A nanobody against a Lentisphaerota plasmid stabilization protein

The starting design was a 116-residue nanobody (VHH) that laid its CDR3 and part of its framework across a mostly helical face of a plasmid stabilization protein from Lentisphaerota. All structures and binding outcomes here were computed, and none was checked by experiment.

Target sequence: MKYKVIATEGAVKDINDIWTYIVLNDSLENADYVLAGLENSVKSLEQSPHKGHIPLELERISVLNYLEIHFKPYRIIYSIEGMSVHVFCVIDGRRNVQSIMNRRFLRW

Starting nanobody: QVQLQESGGGLVQPGGSLRLSCAASGDTSSIFSMGWYRQSPGKQRELVATIDTDDKIIHVYSVKGRFTISRENAKNAWYLQMNSLKPEDTGVYYCHAFTTSFRASWGQGTQVTVSS

Co-folded model of the target and the binder:
């Protein structure tokens, strides 16, 4: 049984922003490493999408239909809809994510 | 899979101009971000400029105001217009694409040499 994993435009932008930040502030080598890790983590949802847990920030406001997995320090936030997995965002978990979560999820 | 090919490099005097072109083929509908990187002698490859599908542009400080990135979706191509060239702009310029499957693609590189 294999789920179809779909990245939203927001998630693609998030990963591109992460890539760009690392390239500008660190190295291309580290950007490649992180990109490969994020790609592999997202791909793993094809086989095991239920392995994630509900983000505490969303659970606190009774938003229970999202799950997260990690590629340290990044948090990958997604939902399961039938046989599809929708990746909504990728966040650096060392930042203040409560305001990011509120903007992304409370607006719609 | 996306394949990229650069063109437009060459030898130019300080103060001159060059226009680099990148042509994409293959799964071009998957391209989210298009860019140019360069590798100067003795240095690591570094970002020069990017443009995404929303036309958001990033230039590094050293080229801002002198270089302009643009794209032409109908041709699956993007360009780097380089004006007011300086000797420190010398290097191999690579086009780059970031895809919706979170993969980076690179061209083979084109040499730009700025000298008297």
């Amino acid at each position: 049984m294999k789920y179809k994993v779909i990245a939203t435009e927001g998630a693609v932008k998030d990963i591109n922003d992460i890539w760009t930040y690392i390239v500008l502030n660190d190295s291309l080598e580290n950007a490649d490493y992180v990109l490969a890790g994020l790609e592999n983590s997202v791909k793993s949802l094809e086989q095991s999408p239920h392995k994630g847990h509900i983000p505490l920030e969303l659970e606190r406001i009774s938003v229970l239909n999202y799950l997260e997995i990690h590629f340290k320090p990044y948090r990958i936030i997604y939902s399961i809809e039938g046989m599809s997995v929708h990746v909504f965002c990728v966040i650096d978990g060392r930042r203040n994510v409560q305001s990011i979560m509120n903007r992304r999820f409370l607006r719609w | 899979q996306v394949q990229l090919q650069e063109s437009g490099g060459g030898l130019v005097q300080p103060g001159g101009s060059l226009r680099l072109s990148c042509a994409a083929s293959g799964d071009t509908s998957s391209i989210f971000s298009m860019g140019w990187y360069r590798q100067s002698p003795g240095k690591q490859r570094e970002l020069v400029a990017t443009i995404d599908t929303d036309d958001k542009i990033i230039h590094v400080y050293s080229v801002k105001g002198r270089f302009t990135i643009s794209r032409e979706n109908a041709k699956n191509a993007w360009y780097l217009q380089m004006n007011s060239l300086k000797p420190e702009d010398t290097g191999v310029y690579y086009c780059h694409a970031f895809t919706t499957s979170f993969r980076a693609s690179w061209g083979q590189g084109t040499q730009v040499t700025v000298s008297s």

Numbering is sequential along each chain and follows no antibody scheme. In CDR3, F102 lay against target A7, V12, I15, E39 and V42, and F98 against target I15, N16 and L35. Nearby, H96 touched target W19, T100 touched target V12, and R103 formed a salt bridge with target E39. F32 of CDR1 covered target V12, K13 and N16, while D54 of CDR2 paired with target K13. In the framework, Y37, R45, L47 and W106 met the patch formed by target W19, V23, L24 and L28.

Every mutation below was in the nanobody. Each variant was compared with the parent sequence, meaning the best design up to that point.

1. H96->W + R103->Y. H96 had rested on target W19, and R103 had formed the salt bridge with target E39. The variant was far less likely to bind, by the model. W96 still met target W19, but Y103 only grazed target L35, and D54 lost its pairing with target K13. Losing both salt bridges was a plausible cause, though the bulk of W96 may also have mattered.

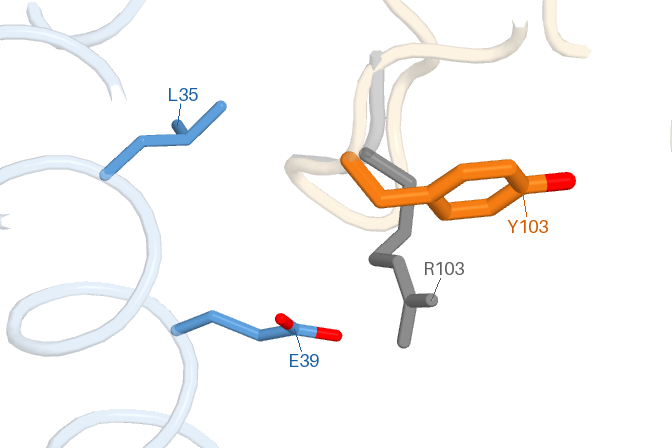
R103->Y beside target L35 and E39, with the old side chain in gray, the new one in orange and target residues in blue. The close-ups each come from a single predicted structure, whose polar contacts are dashed; only those that persist from model to model count as bonds in the text.

2. F32->L + F98->Y. F32 had covered target V12, K13 and N16, and F98 had covered target I15, N16 and L35. The predicted effect was strongly negative. The nanobody could not be placed reliably, so there were no contacts to show which mutation was responsible.

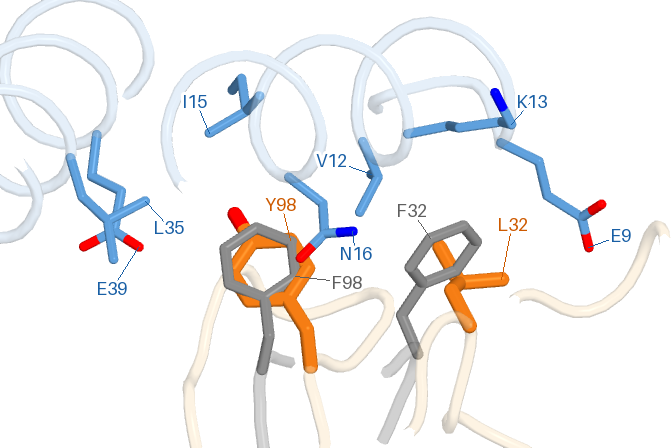
F98->Y and F32->L with target E9, V12, K13, I15, N16, L35 and E39.

3. F32->L + A104->V. F32 had spanned target V12, K13 and N16, whereas A104 had only brushed target W19 and L35. The pair was predicted to diminish binding sharply. V104 reached target W19, but L32 kept only target V12, which T100 no longer touched. Leucine probably covered this stretch of helix less well than a flat ring.

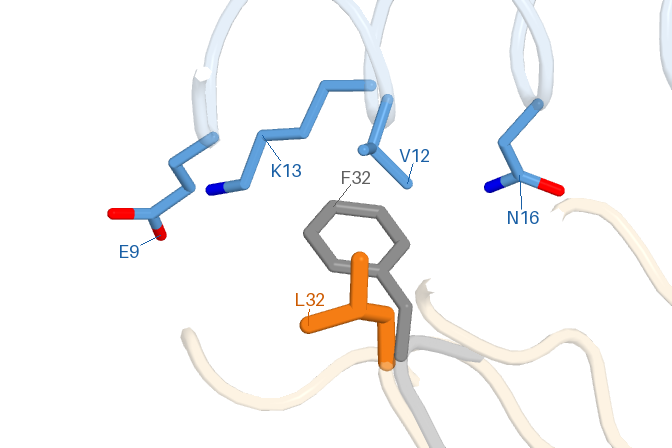
F32->L with target E9, V12, K13 and N16.

4. T100->Y + A104->W. T100 had touched target V12, and A104 had sat just within reach of target W19 and L35. By the model, binding became much less likely. Y100 stayed on target V12, and W104 settled against target L35 and E39. F102 and R103 stopped packing against target E39, and Y37 left target V23, suggesting that the added bulk displaced existing contacts.

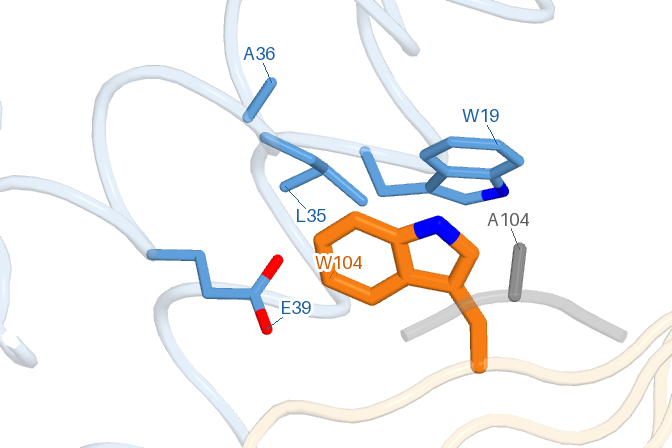
A104->W with target W19, L35, A36 and E39.

5. F98->P. The ring of F98 had lain among target I15, N16 and L35. This mutation had a large negative predicted effect, and no dependable binding pose emerged. Proline removes the aromatic surface and restricts the backbone, and either change could have unsettled CDR3 at the center of the interface.

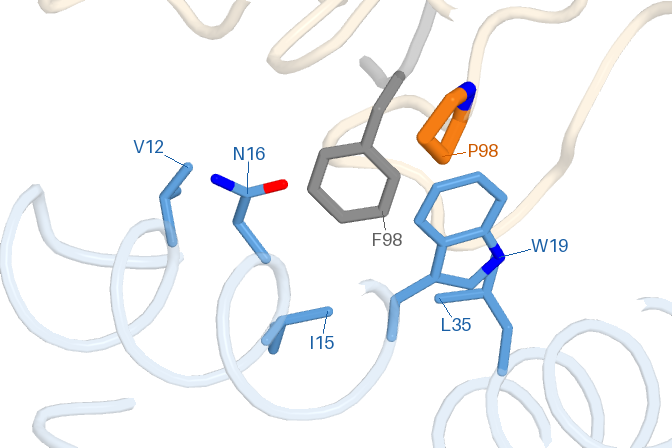
F98->P with target V12, I15, N16, W19 and L35.

6. F32->T + R103->Y. F32 had contacted target V12, K13 and N16, and R103 had paired with target E39. The model rated this variant far less likely to bind and found no convincing placement for it. Giving up a ring in CDR1 and a charge in CDR3 may have weakened both sides of the interface at once.

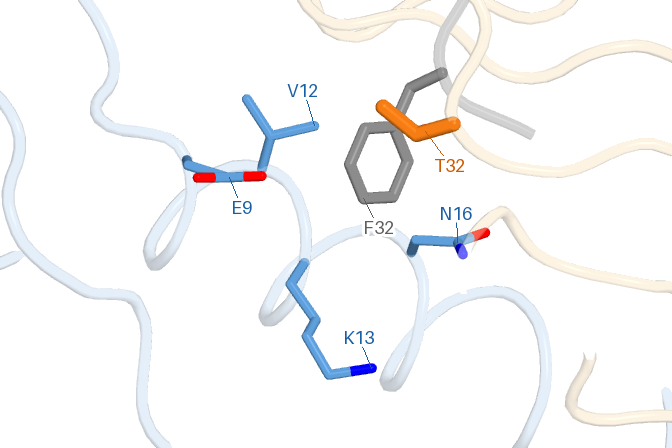
F32->T with target E9, V12, K13 and N16.

7. K56->Y + F102->W. K56 had skimmed target D17, while F102 had filled the patch of target A7, V12, I15, E39 and V42. Predicted binding fell steeply. Y56 made no lasting contact, and W102 held the patch except for target V12. T100 also lost target V12, and D54 no longer sat near target E9 or paired with target K13. The larger ring may have fitted poorly, although the CDR2 mutation could have contributed.

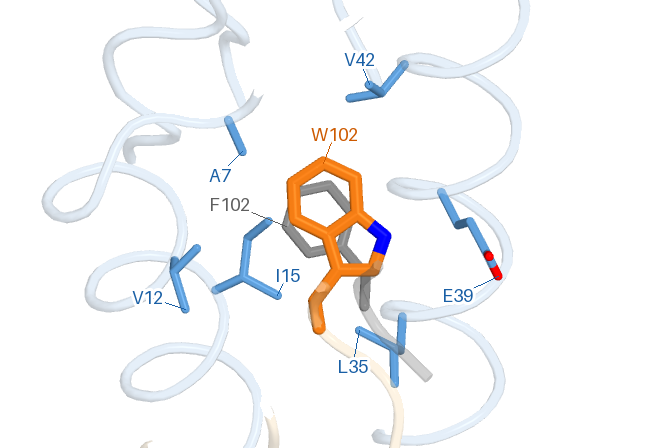
F102->W with target A7, V12, I15, L35, E39 and V42.

8. F32->Y + F98->W. F32 had lain on target V12, K13 and N16, and F98 on target I15, N16 and L35. Together the mutations were predicted to diminish binding greatly. No reliable complex was obtained, so crowding by the larger tryptophan remained only a conjecture.

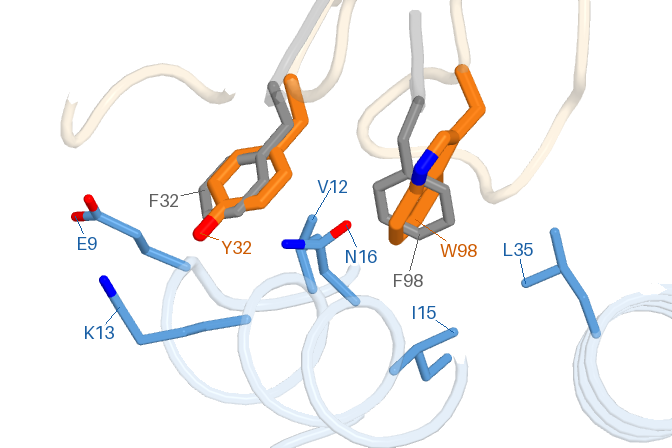
F98->W and F32->Y with target E9, V12, K13, I15, N16 and L35.

9. F32->Y + A104->E. F32 had covered target V12, K13 and N16, and A104 had scarcely reached target W19 and L35. Predicted binding was essentially unchanged, and the parent sequence was kept. Y32 preserved the ring's contacts, E104 packed against target W19 and L35, and S33 gained a hydrogen bond to target N16. However, E104 put a negative charge near target D32, D54 lost its salt bridge, and R103 packed less against target E39. Gains and costs seemed to cancel.

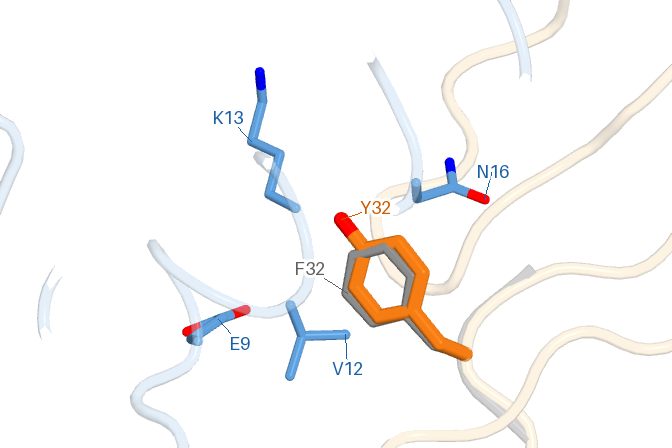
F32->Y with target E9, V12, K13 and N16.

10. D54->R + F102->H. D54 had paired with target K13 close to the like-charged target E9, and F102 had occupied the patch around target I15 and V42. The predicted effect was severely negative, with no trustworthy pose. A polar ring probably suited that largely hydrophobic patch poorly, and arginine may have been repelled by target K13.

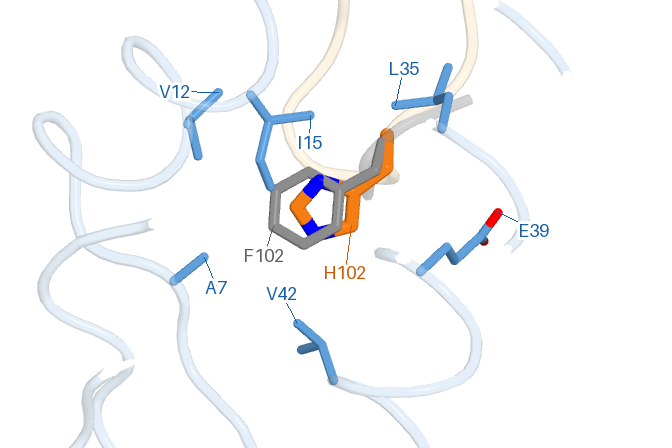
F102->H with target A7, V12, I15, L35, E39 and V42.

11. F98->Y + F102->Y. Both rings had touched target I15, with F98 extending to target N16 and L35, and F102 to target A7, V12, E39 and V42. Adding the hydroxyls made binding much less likely, by the model. Y98 packed against target V12 and hydrogen-bonded to its backbone but left target L35, while Y102 lost target V12. The new bond apparently did not repay the cost of placing polar groups in a hydrophobic region.

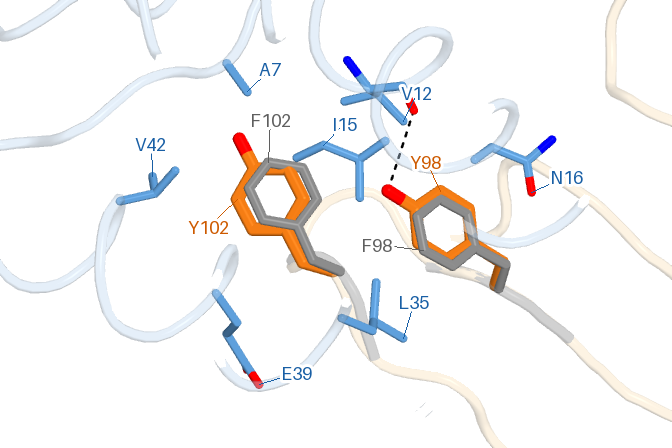
F102->Y and F98->Y with target A7, V12, I15, N16, L35, E39 and V42.

12. D54->R + F102->S. D54 had bridged to target K13, and F102 had lain across target A7, V12, I15, E39 and V42. This combination was predicted to diminish binding heavily, and its placement was uncertain. Serine was probably too small and polar to cover the patch, though its effect could not be separated from the charge reversal.

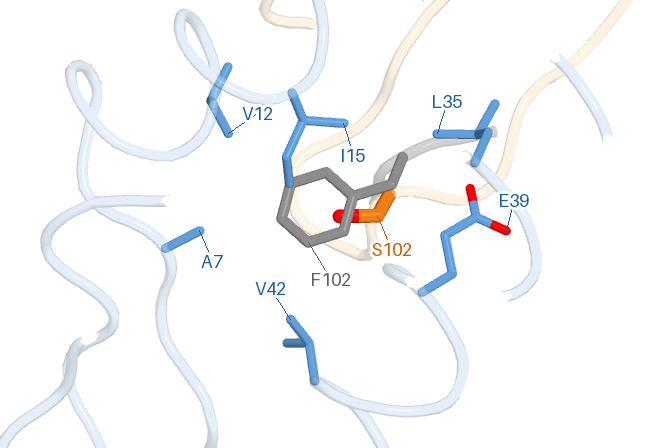
F102->S with target A7, V12, I15, L35, E39 and V42.

13. S33->H + D54->S. S33 had lightly touched target N16, and D54 had sat near target E9 while pairing with target K13. The variant came out far less likely to bind in the model. With no settled pose, contacts offered no explanation; histidine may have needed more room than position 33 allowed.

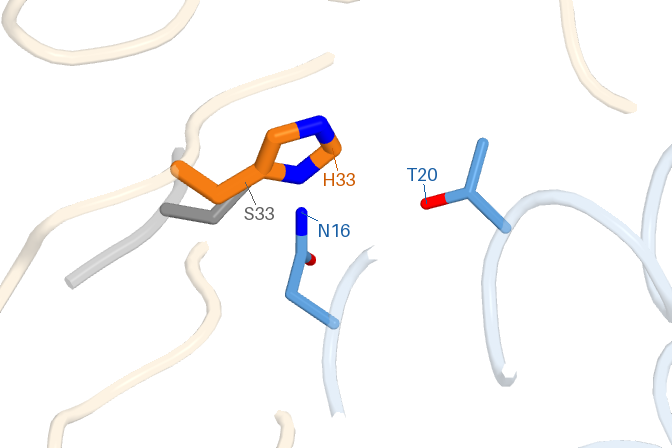
S33->H with target N16 and T20.

14. F32->Y + A104->Q. F32 had rested on target V12, K13 and N16, and A104 had made marginal contact with target W19 and L35. The pair was predicted to boost binding, and this variant became the parent sequence. Y32 kept the ring's contacts and S33 hydrogen-bonded to target N16, although D54 lost its salt bridge. Q104 packed against target W19 and L35 and hydrogen-bonded to target D32. Variant 9 differed only in having glutamate at 104, so the advantage over it likely came from a neutral amide that could donate a hydrogen bond where a carboxylate was repelled.

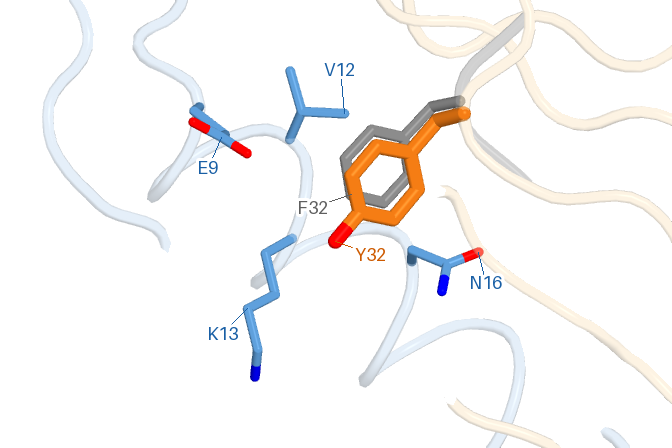
F32->Y with target E9, V12, K13 and N16.

15. R103->K. In the new parent sequence, R103 had retained its salt bridge with target E39. The predicted effect was neutral, and arginine stayed. K103 formed the same bridge and packed against that glutamate, suggesting that positive charge mattered more than the group carrying it.

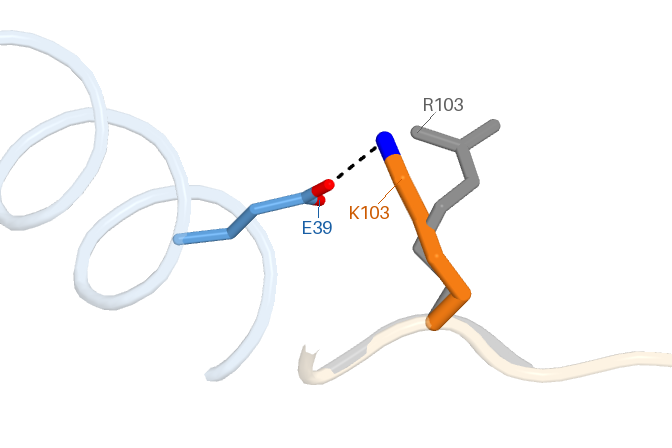
R103->K with target E39.

16. F102->L. F102 had contacted target A7, V12, I15, E39 and V42. The variant was more likely to bind, by the model, and L102 joined Y32 and Q104 in the parent sequence. Leucine touched the same residues, so the contacts alone did not explain the gain. A compact, flexible hydrophobic side chain may have fitted the patch more comfortably than a rigid ring.

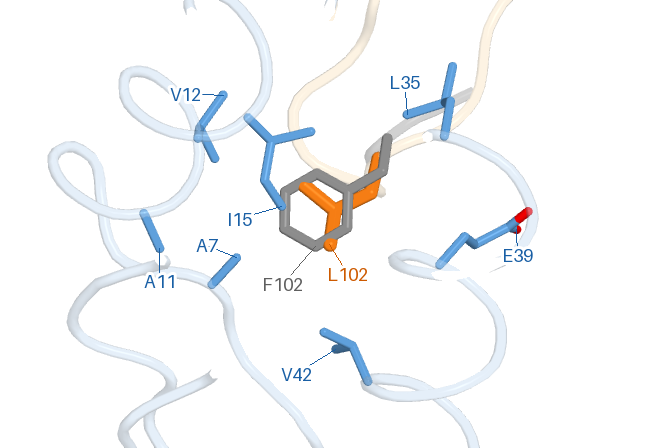
F102->L with target A7, A11, V12, I15, L35, E39 and V42.

17. Q104->L. Q104 had lain against target W19 and L35 while hydrogen-bonding to target D32. The mutation was predicted to diminish binding markedly. L104 kept only target L35, H96 lost target W19, and L102 lost target A7. Glutamine's reach and polar tip had probably helped hold the rest of CDR3 in place.

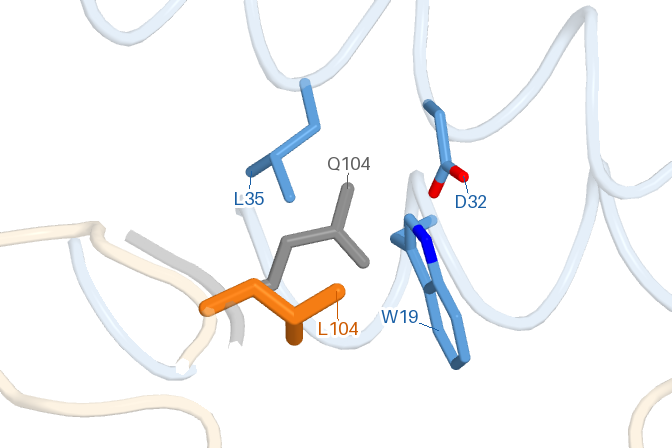
Q104->L with target W19, D32 and L35.

18. L102->V. L102 had spanned target A7, V12, I15, E39 and V42. Shortening it had a strongly negative predicted effect. V102 reached only target I15 and E39. Hydrophobic character alone seemed insufficient, since valine branches closer to the backbone and left much of the patch uncovered.

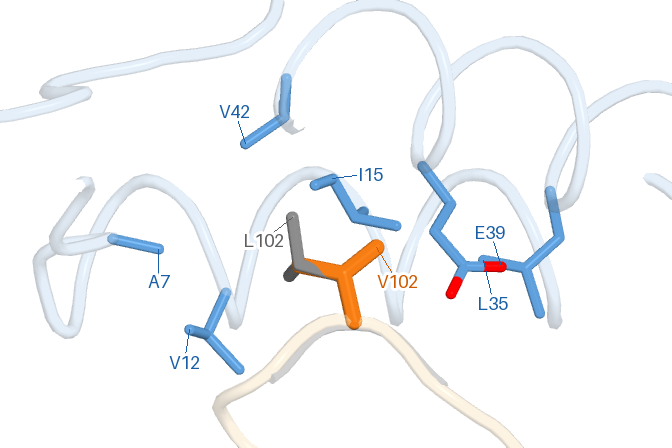
L102->V with target A7, V12, I15, L35, E39 and V42.

19. S33->R + I58->T. S33 had hydrogen-bonded to target N16, and I58 had grazed target T20. The model judged binding far less likely. R33 hydrogen-bonded to target N16 and T20 and packed against target N16 and W19, while T58 had no stable contact. Y37 traded its hydrogen bond to target W19 for packing, and L102 lost target E39. The long arginine may have made its contacts at the expense of better ones, though it was not tested alone.

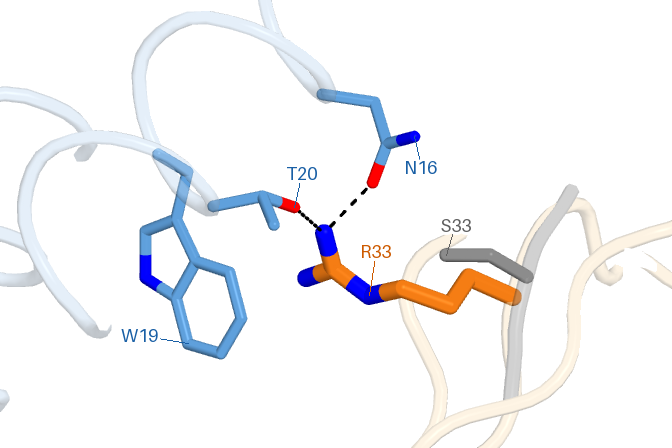
S33->R with target N16, W19 and T20.

The best design overall was variant 16, carrying F32->Y + F102->L + A104->Q. By the model, it was far more likely to bind than the starting design, and its interface was predicted with confidence.

Final nanobody: QVQLQESGGGLVQPGGSLRLSCAASGDTSSIYSMGWYRQSPGKQRELVATIDTDDKIIHVYSVKGRFTISRENAKNAWYLQMNSLKPEDTGVYYCHAFTTSLRQSWGQGTQVTVSS

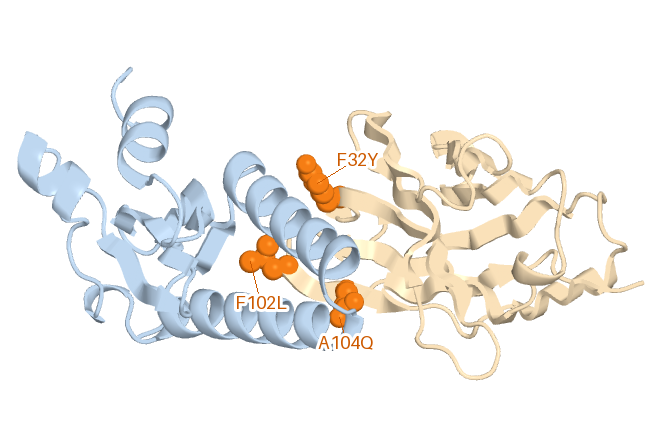
The whole final complex, with the target in pale blue, the nanobody in pale orange and the side chains that differ from the start as orange spheres.

Against this target, the predictions favored a closely fitted hydrophobic center in CDR3: phenylalanine at 98 over target V12, I15, N16 and L35, and leucine at 102 over target A7, V12, I15, E39 and V42. Beside that center they favored partners for the target's acids, with arginine or lysine at 103 for target E39 and glutamine at 104 for target D32. In CDR1, the preferred arrangement was an aromatic ring at 32 along target V12, K13 and N16, next to a small serine at 33 bonding to target N16. Nanobody Y37, H96 and W106 surrounded target W19, while R45 and L47 covered target L28, V23 and L24; of these nanobody residues, only H96 was ever varied. The salt bridge from D54 to target K13 appeared dispensable.

Single mutations argued against proline at 98, valine at 102 and leucine at 104. Paired mutations argued, less directly, against larger or more polar residues at 98 and 102, nonaromatic residues at 32, bulk at 33 or 104, and loss of the positive charge at 103. Extra contacts were generally not favored when they displaced the packing already in place.